Side-chain replacements in a minibinder against a DUF35 domain-containing protein

The target is a DUF35 domain-containing protein from the FCB group of bacteria.

Target sequence: MTTPRISDRSFEQFLAEKRLMGSQCASCSKIWVPPRPLCPDCHKNDMQWVEMAGTGTLAAFTSISICPPWMAQLGFGRENPYCTGVVRLDEGPRIVARIDGVDARHPERIDIGLPLAIRFPDKRPDTPSDASDDASPEPRWVFAHR

Starting binder sequence: GKYYEIEVRFVAKAEDYDEMIDYIKQMFRQFDLRGLEDAEIEIEIIEEKDNIVTVIMRIIENQ

A model of the two together, with the target as the first chain:
């Protein structure tokens, strides 16, 4: 079985299979998410796919209510704020993600260290299977409060 | 040169206050700044209470 090349395309294909994948450097063992075809520390291309557990903790967040125009076009604003966070994965890497299962209108209730797991929201029944999700208010994957 | 200024207002919290600004920039550059990856980011903290900061961020593109 040929292992797929480490690329943005393969990373997205794994996500479509509900698998969060990273790349691990064979020389220094450091894991990178999103995956890198070249180790940023060693500059070598001996990188191997490794599957993340999909769990971690909230290391930082923003709750955004006056947002850039492209987010406002998606319906976000003062009455519909959104939460983006830095997730510290159990395996060590940090990844930026939309944070679900929290009340962005009440950021004082959102705690650093919150246990999170990756989720893959279902597509709406009337959404074409080949449609781009970049313009959707619902992302293809999020990290959510466990 | 020509520049664009976009104002964003938000509250933020981080596990390490000394790293707050770096976390804010990481979140915005990797997730919210599509098309503006080379833009300068200016951050002004306008209120701070109990490790929660209220922030005005200006995204500035210089031509």
């Amino acid at each position: 079985m040929t292992t797929p090349r480490i690329s943005d395309r393969s990373f997205e294909q794994f996500l479509a299979e509900k698998r969060l994948m990273g790349s691990q450097c064979a020389s220094c063992s450091k894991i990178w998410v999103p995956p890198r075809p070249l180790c940023p520390d060693c500059h070598k291309n001996d990188m191997q796919w490794v599957e993340m557990a999909g769990t971690g903790t909230l290391a930082a967040f923003t709750s955004i209510s006056i947002c850039p125009p492209w987010m406002a076009q998606l319906g976000f604003g003062r009455e519909n704020p959104y939460c983006t966070g830095v997730v510290r994965l159990d395996e060590g890497p940090r990844i930026v993600a939309r944070i679900d299962g929290v009340d962005a209108r009440h950021p004082e209730r959102i705690d650093i260290g919150l246990p999170l797991a990756i989720r893959f929201p279902d597509k709406r029944p009337d959404t074409p299977s080949d449609a781009s999700d970049d313009a959707s208010p619902e992302p293809r994957w999020v990290f959510a409060h466990r | 040169g020509k520049y664009y200024e976009i104002e964003v207002r938000f509250v933020a919290k981080a596990e390490d206050y000394d790293e707050m600004i770096d976390y804010i920039k990481q979140m915005f550059r990797q997730f919210d700044l599509r098309g503006l990856e080379d833009a300068e980011i200016e951050i002004e903290i306008i209120e701070e209470k109990d490790n929660i900061v209220t922030v005005i961020m200006r995204i500035i593109e210089n031509q």

Every structure and binding outcome here comes from computation, not experiment.

Following V8F/M27A, the complex shows impaired predicted binding. In the starting binder, V8 rests against target P68, while M27 reaches from the first helix to target A60, F61, T62, T84, G85, V86 and V96. The candidate cannot be placed reliably, so its contacts are unknown. Alanine plausibly leaves that broad patch uncovered, though the bulkier F8 could also be responsible. The starting design remains the running best.

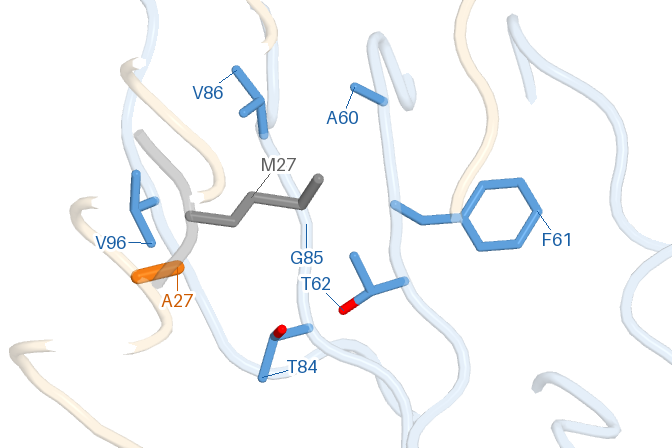
M27A near target A60, F61, T62, T84, G85, V86 and V96, with the old side chain gray, the new one orange and target residues blue. Dashes in these pictures mark polar contacts in a single prediction; the text goes by what most predictions agree on, which may be fewer bonds.

The V11I/A14I variant is predicted to bind less tightly than the running best. Both positions lie on the binder's first strand, where V11 makes backbone hydrogen bonds with target S63 and touches P107, and A14 sits against target A60. No dependable pose emerges. Larger side chains may crowd this closely paired strand, and neither is kept.

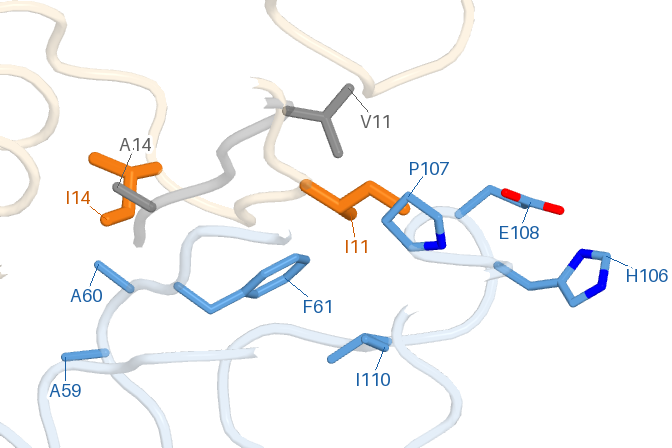
V11I/A14I laid onto the earlier design's pose, near target A59, A60, F61, P107 and E108.

The predicted binding call for E7T/F31M is a large loss. Strand residue E7 only grazes target I66, whereas helix residue F31 lies against target T84, V96 and R98. The candidate's placement is uncertain, but trading a flat ring for a flexible chain at the better-connected position is the likelier cause. Both replacements are dropped.

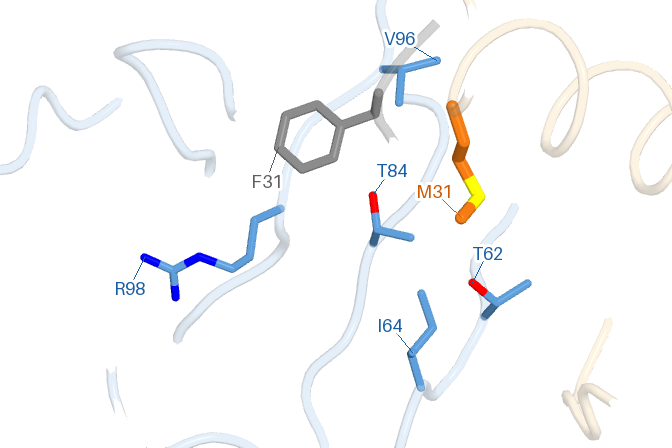
F31M near target T62, I64, T84, V96 and R98.

Following Y23W/L36Q, modelled binding is impaired. On the binder's helix, Y23 contacts target A60, V86 and R94 and hydrogen-bonds to that arginine, while loop residue L36 leans on target W70. Tryptophan adds bulk and lacks tyrosine's hydroxyl, and glutamine is a more polar partner for an aromatic ring. Without a trustworthy pose, either explanation remains possible. The starting design stands.

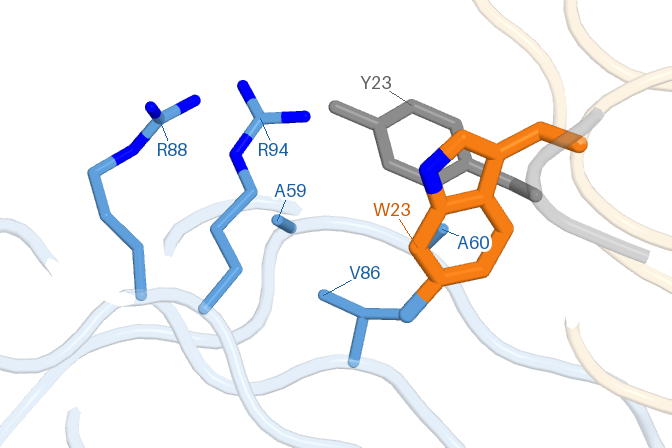
Y23W near target A59, A60, V86, R88 and R94.

The R9G/Y23D variant is predicted to bind far more tightly than the running best. Binder G9 gives up arginine's side-chain contact with target I66 but keeps the backbone hydrogen bonds to S65 and I66. Binder D23 still touches target A60 and V86, and forms a salt bridge with R94 where tyrosine made a hydrogen bond. That charge pairing is an appealing explanation, although the paired replacements share the credit. This candidate becomes the running best.

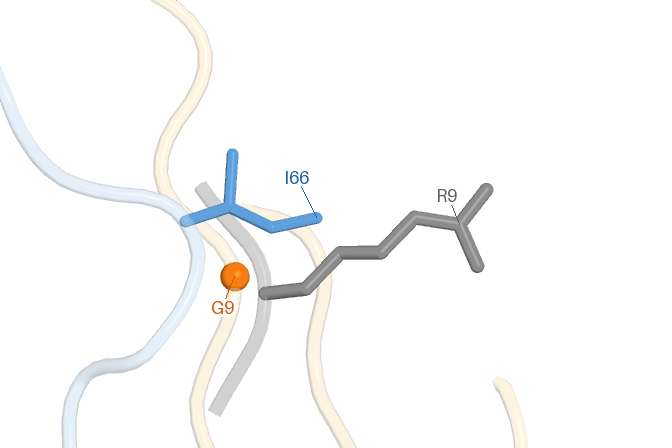
R9G beside target I66.

For A14P/Q26M, the computed call is a large loss. Binder A14 adjoins target A60, and Q26, on the helix, touches target V96. The model finds no convincing arrangement for this candidate. Proline has no backbone NH and restricts the chain's shape, so it may distort the strand that pairs with the target. The effect of M26 is unknown, and neither is retained.

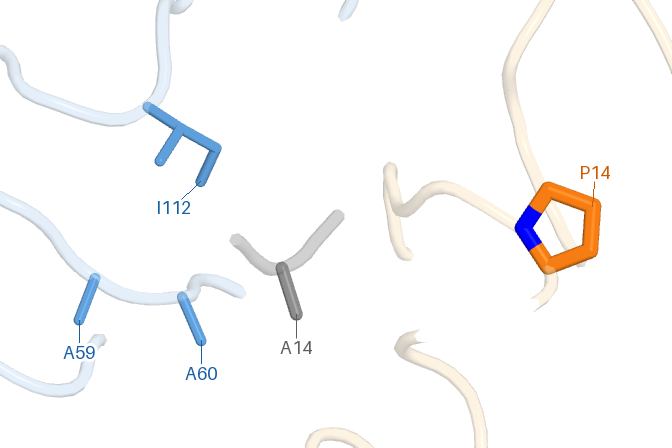
A14P laid onto the earlier design's pose, near target A59, A60 and I112.

Following F28L/F31L, the complex shows weaker predicted binding. In the running best, helix residue F28 covers target T62 and I64, and F31 now meets target V96, A97 and W141. Binder L28 holds no consistent contact, L31 touches only target T84, and binder D32 loses its contact with target Y82. Leucine is still hydrophobic but seems to lack the reach of the rings. The running best is unchanged.

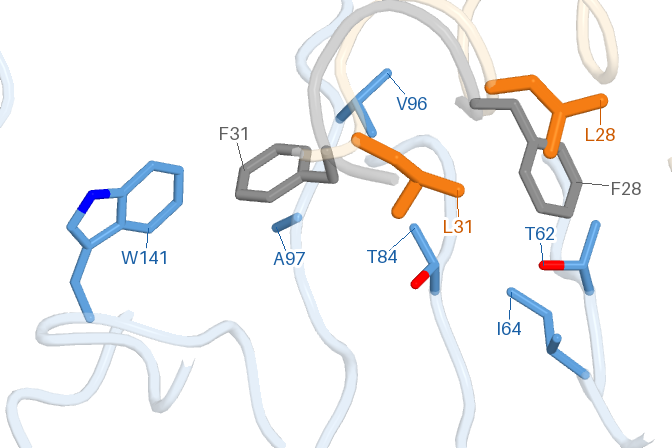
F28L/F31L near target T62, I64, T84, V96, A97 and W141.

The E7A/L33V variant is expected to bind less tightly than the running best. Binder position 7 only brushes target I66 and C67 before and after, and position 33 likewise stays at the fringe of target W70. These contacts do not explain the decline, and the candidate is set aside.

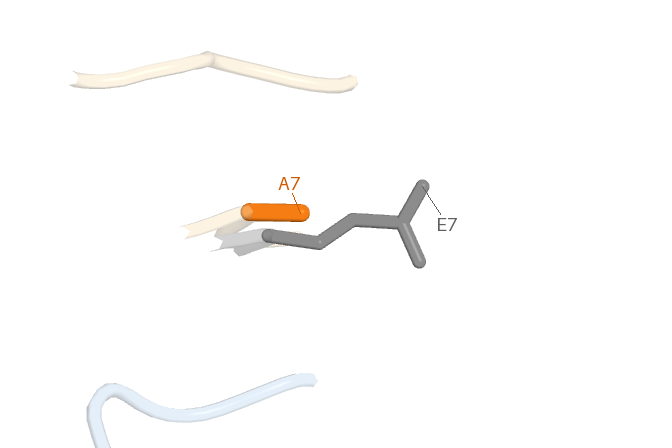
E7A, with no target residue close enough to be drawn.

The predicted call for V11N/E15V is a large loss. Binder N11 preserves valine's contacts with target S63 and P107. In the loop after the strand, however, E15 makes a backbone hydrogen bond with target A59 and a salt bridge with R88, while V15 only touches target I112. Elsewhere, binder I52 gains target P107, but M27 loses target F61 and D32 loses target Y82. Releasing the anchor at position 15 may loosen the wider interface. Neither replacement is kept.

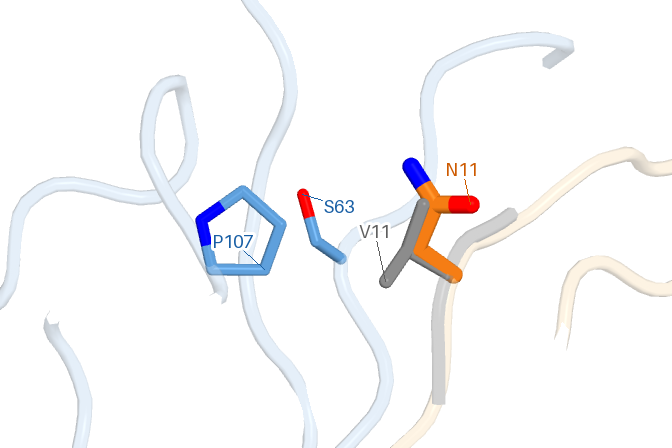
V11N near target S63 and P107.

Following A14S/G35K, predicted binding is greatly improved. Alanine's contact with target A60 gives way to serine's light touch on A59, A60 and I112. Binder G35 has no lasting contact, whereas K35 just reaches target D133 and A135. Binder F31 also gains target P137 and P139, whose rings suit an aromatic partner. The new side chains touch too lightly to explain much, so the benefit may come indirectly through F31. Both replacements join the running best.

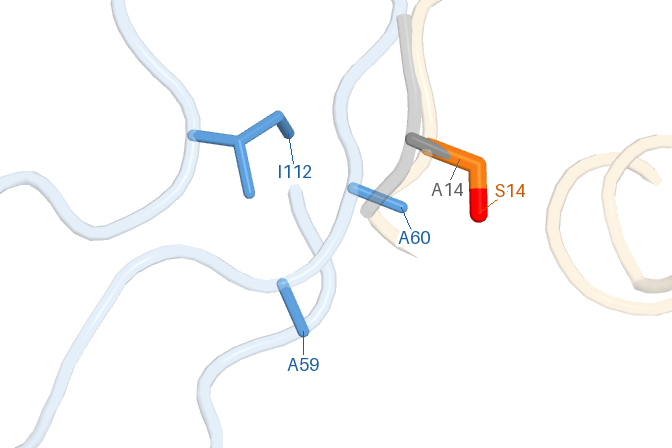
A14S near target A59, A60 and I112.

The F28M/F31E variant is modelled as binding far less tightly than the running best. Binder M28 keeps phenylalanine's contact with target I64 and adds T62. Binder E31 stays against target T84 and R98 but loses P137 and P139, and makes no salt bridge with the arginine. A nearby positive charge apparently does not make this a good site for an acid. The pair is discarded.

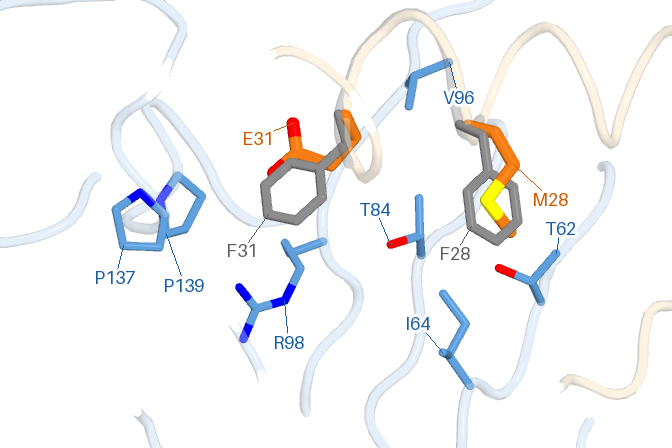
F28M/F31E near target T62, I64, T84, V96, R98, P137 and P139.

For Q26L/I52Y, the computed binding call is a loss. Binder L26 touches target V96 just as glutamine does. On the binder's third strand, Y52 trades isoleucine's contact with target E108 for a hydrogen bond to target S65. Binder I6 picks up target P68, but F31 loses both target prolines, P137 and P139, which may outweigh the additions. The running best stays.

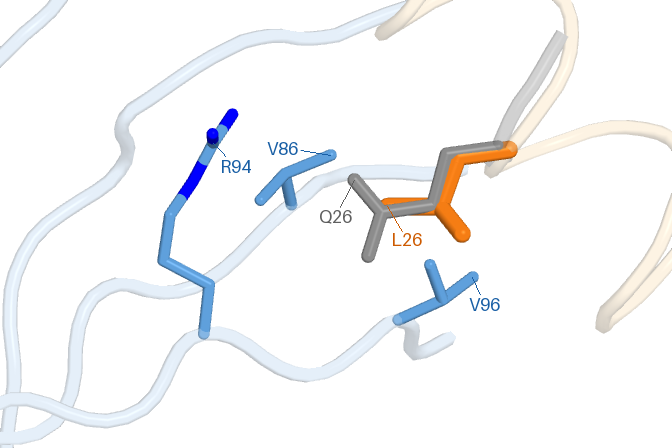
Q26L near target V86, R94 and V96.

Following F10H/K13R, the complex shows greatly impaired predicted binding. Strand residue F10 lies across target T62 and I64, whereas H10 only skims target S63. Binder R13 retains lysine's contacts with target F61, I110 and I112 and adds a salt bridge to D111, while binder F31 loses target P137. The smaller, more polar ring at position 10 probably costs more than the bridge returns. Neither replacement carries forward.

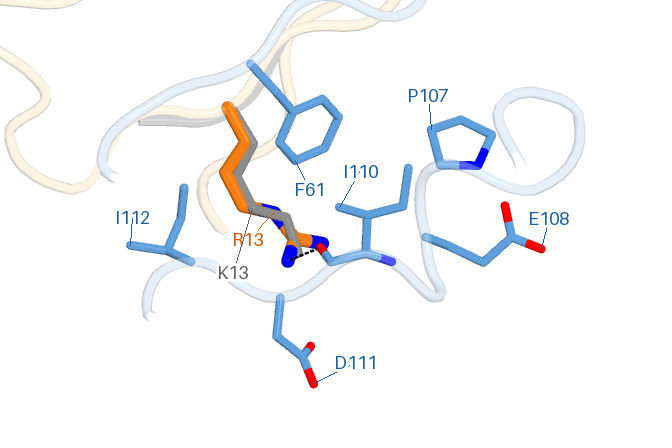
K13R near target F61, P107, E108, I110, D111 and I112.

The F10M/F31E variant is predicted to bind far less tightly than the running best. Binder M10 still reaches target T62 and I64, but E31 exchanges target R98, P137 and P139 for V96 and A97, keeping T84. New contacts from binder I6 and F28 to target P68 do not rescue it. Glutamate again appears a poor substitute for the ring, though M10 may contribute. The candidate is dropped.

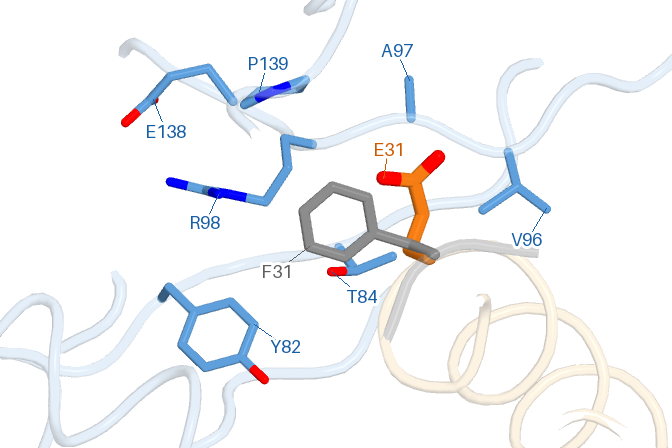
F31E near target Y82, T84, V96, A97, R98, E138 and P139.

The modelled call for F10I/E15Q is a large loss. Binder I10 keeps target T62 but no longer reaches I64. Binder Q15 preserves the backbone bond to target A59 and touches I112, yet being neutral, it forfeits the R88 salt bridge, as valine does. Binder I24 gains target T62 and F28 gains target P68, while F31 loses target P137. Either replacement could account for the decline, and neither is adopted.

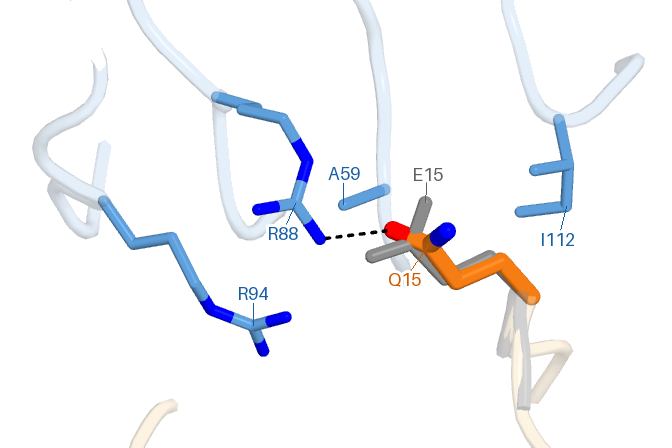
E15Q near target A59, R88, R94 and I112.

Following I6F/F10M, predicted binding is greatly impaired. Early in the binder's first strand, F6 keeps isoleucine's contacts with target P69 and W70 and adds P68. Binder M10 touches target T62 and I64 as phenylalanine does, while F28 gains target P68 and F31 loses target P137. The contacts hardly explain so large a drop, although every candidate lacking F10 fares much worse, suggesting that the ring's shape matters. The running best holds.

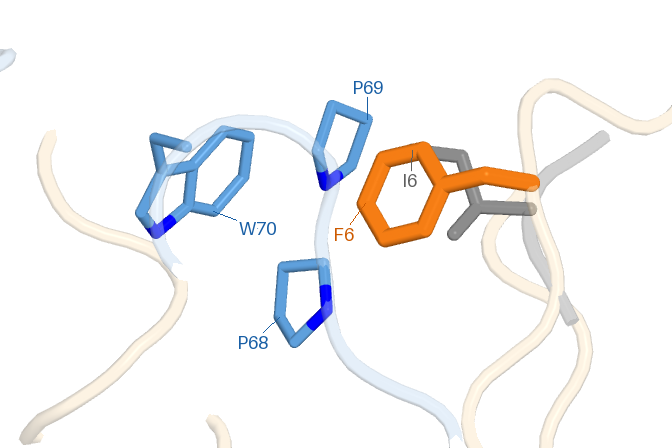
I6F near target P68, P69 and W70.

The overall best design carries R9G/A14S/Y23D/G35K. It is predicted to bind far better than the start, and its interface is modelled with confidence.

Final binder sequence: GKYYEIEVGFVAKSEDYDEMIDDIKQMFRQFDLRKLEDAEIEIEIIEEKDNIVTVIMRIIENQ

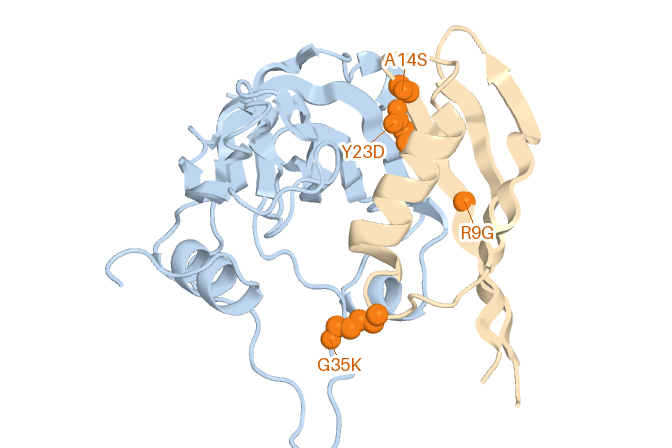
The whole final complex, with the target pale blue, the binder pale orange and side chains that differ from the start as orange spheres.

The predictions favor a binder that pairs its backbone with the target's stretch from A59 to I66, here through positions 9, 11, 13 and 15. Glycine suffices at 9, and small alanine or serine appears to suit 14. They also favor acids facing the target's arginines, with binder E15 meeting R88, and D23 and E19 meeting R94.

Hydrophobic side chains carry much of the rest. Binder F10 and F28 cover target I64, M27 spans the patch around target V86 and V96, and F31 lies between target T84 and R98 and the prolines P137 and P139. Binder I6, L33 and L36 gather around target W70, and lysine at 35 belongs to the best design despite touching the target only lightly.

The predictions argue against replacing the phenylalanines at 10, 28 and 31, shortening M27, neutralizing E15, or putting proline or a bulky residue at 14. An added hydrogen bond or salt bridge does not rescue candidates that give up hydrophobic contact. Because every candidate carries paired replacements, each preference for a single position remains an inference.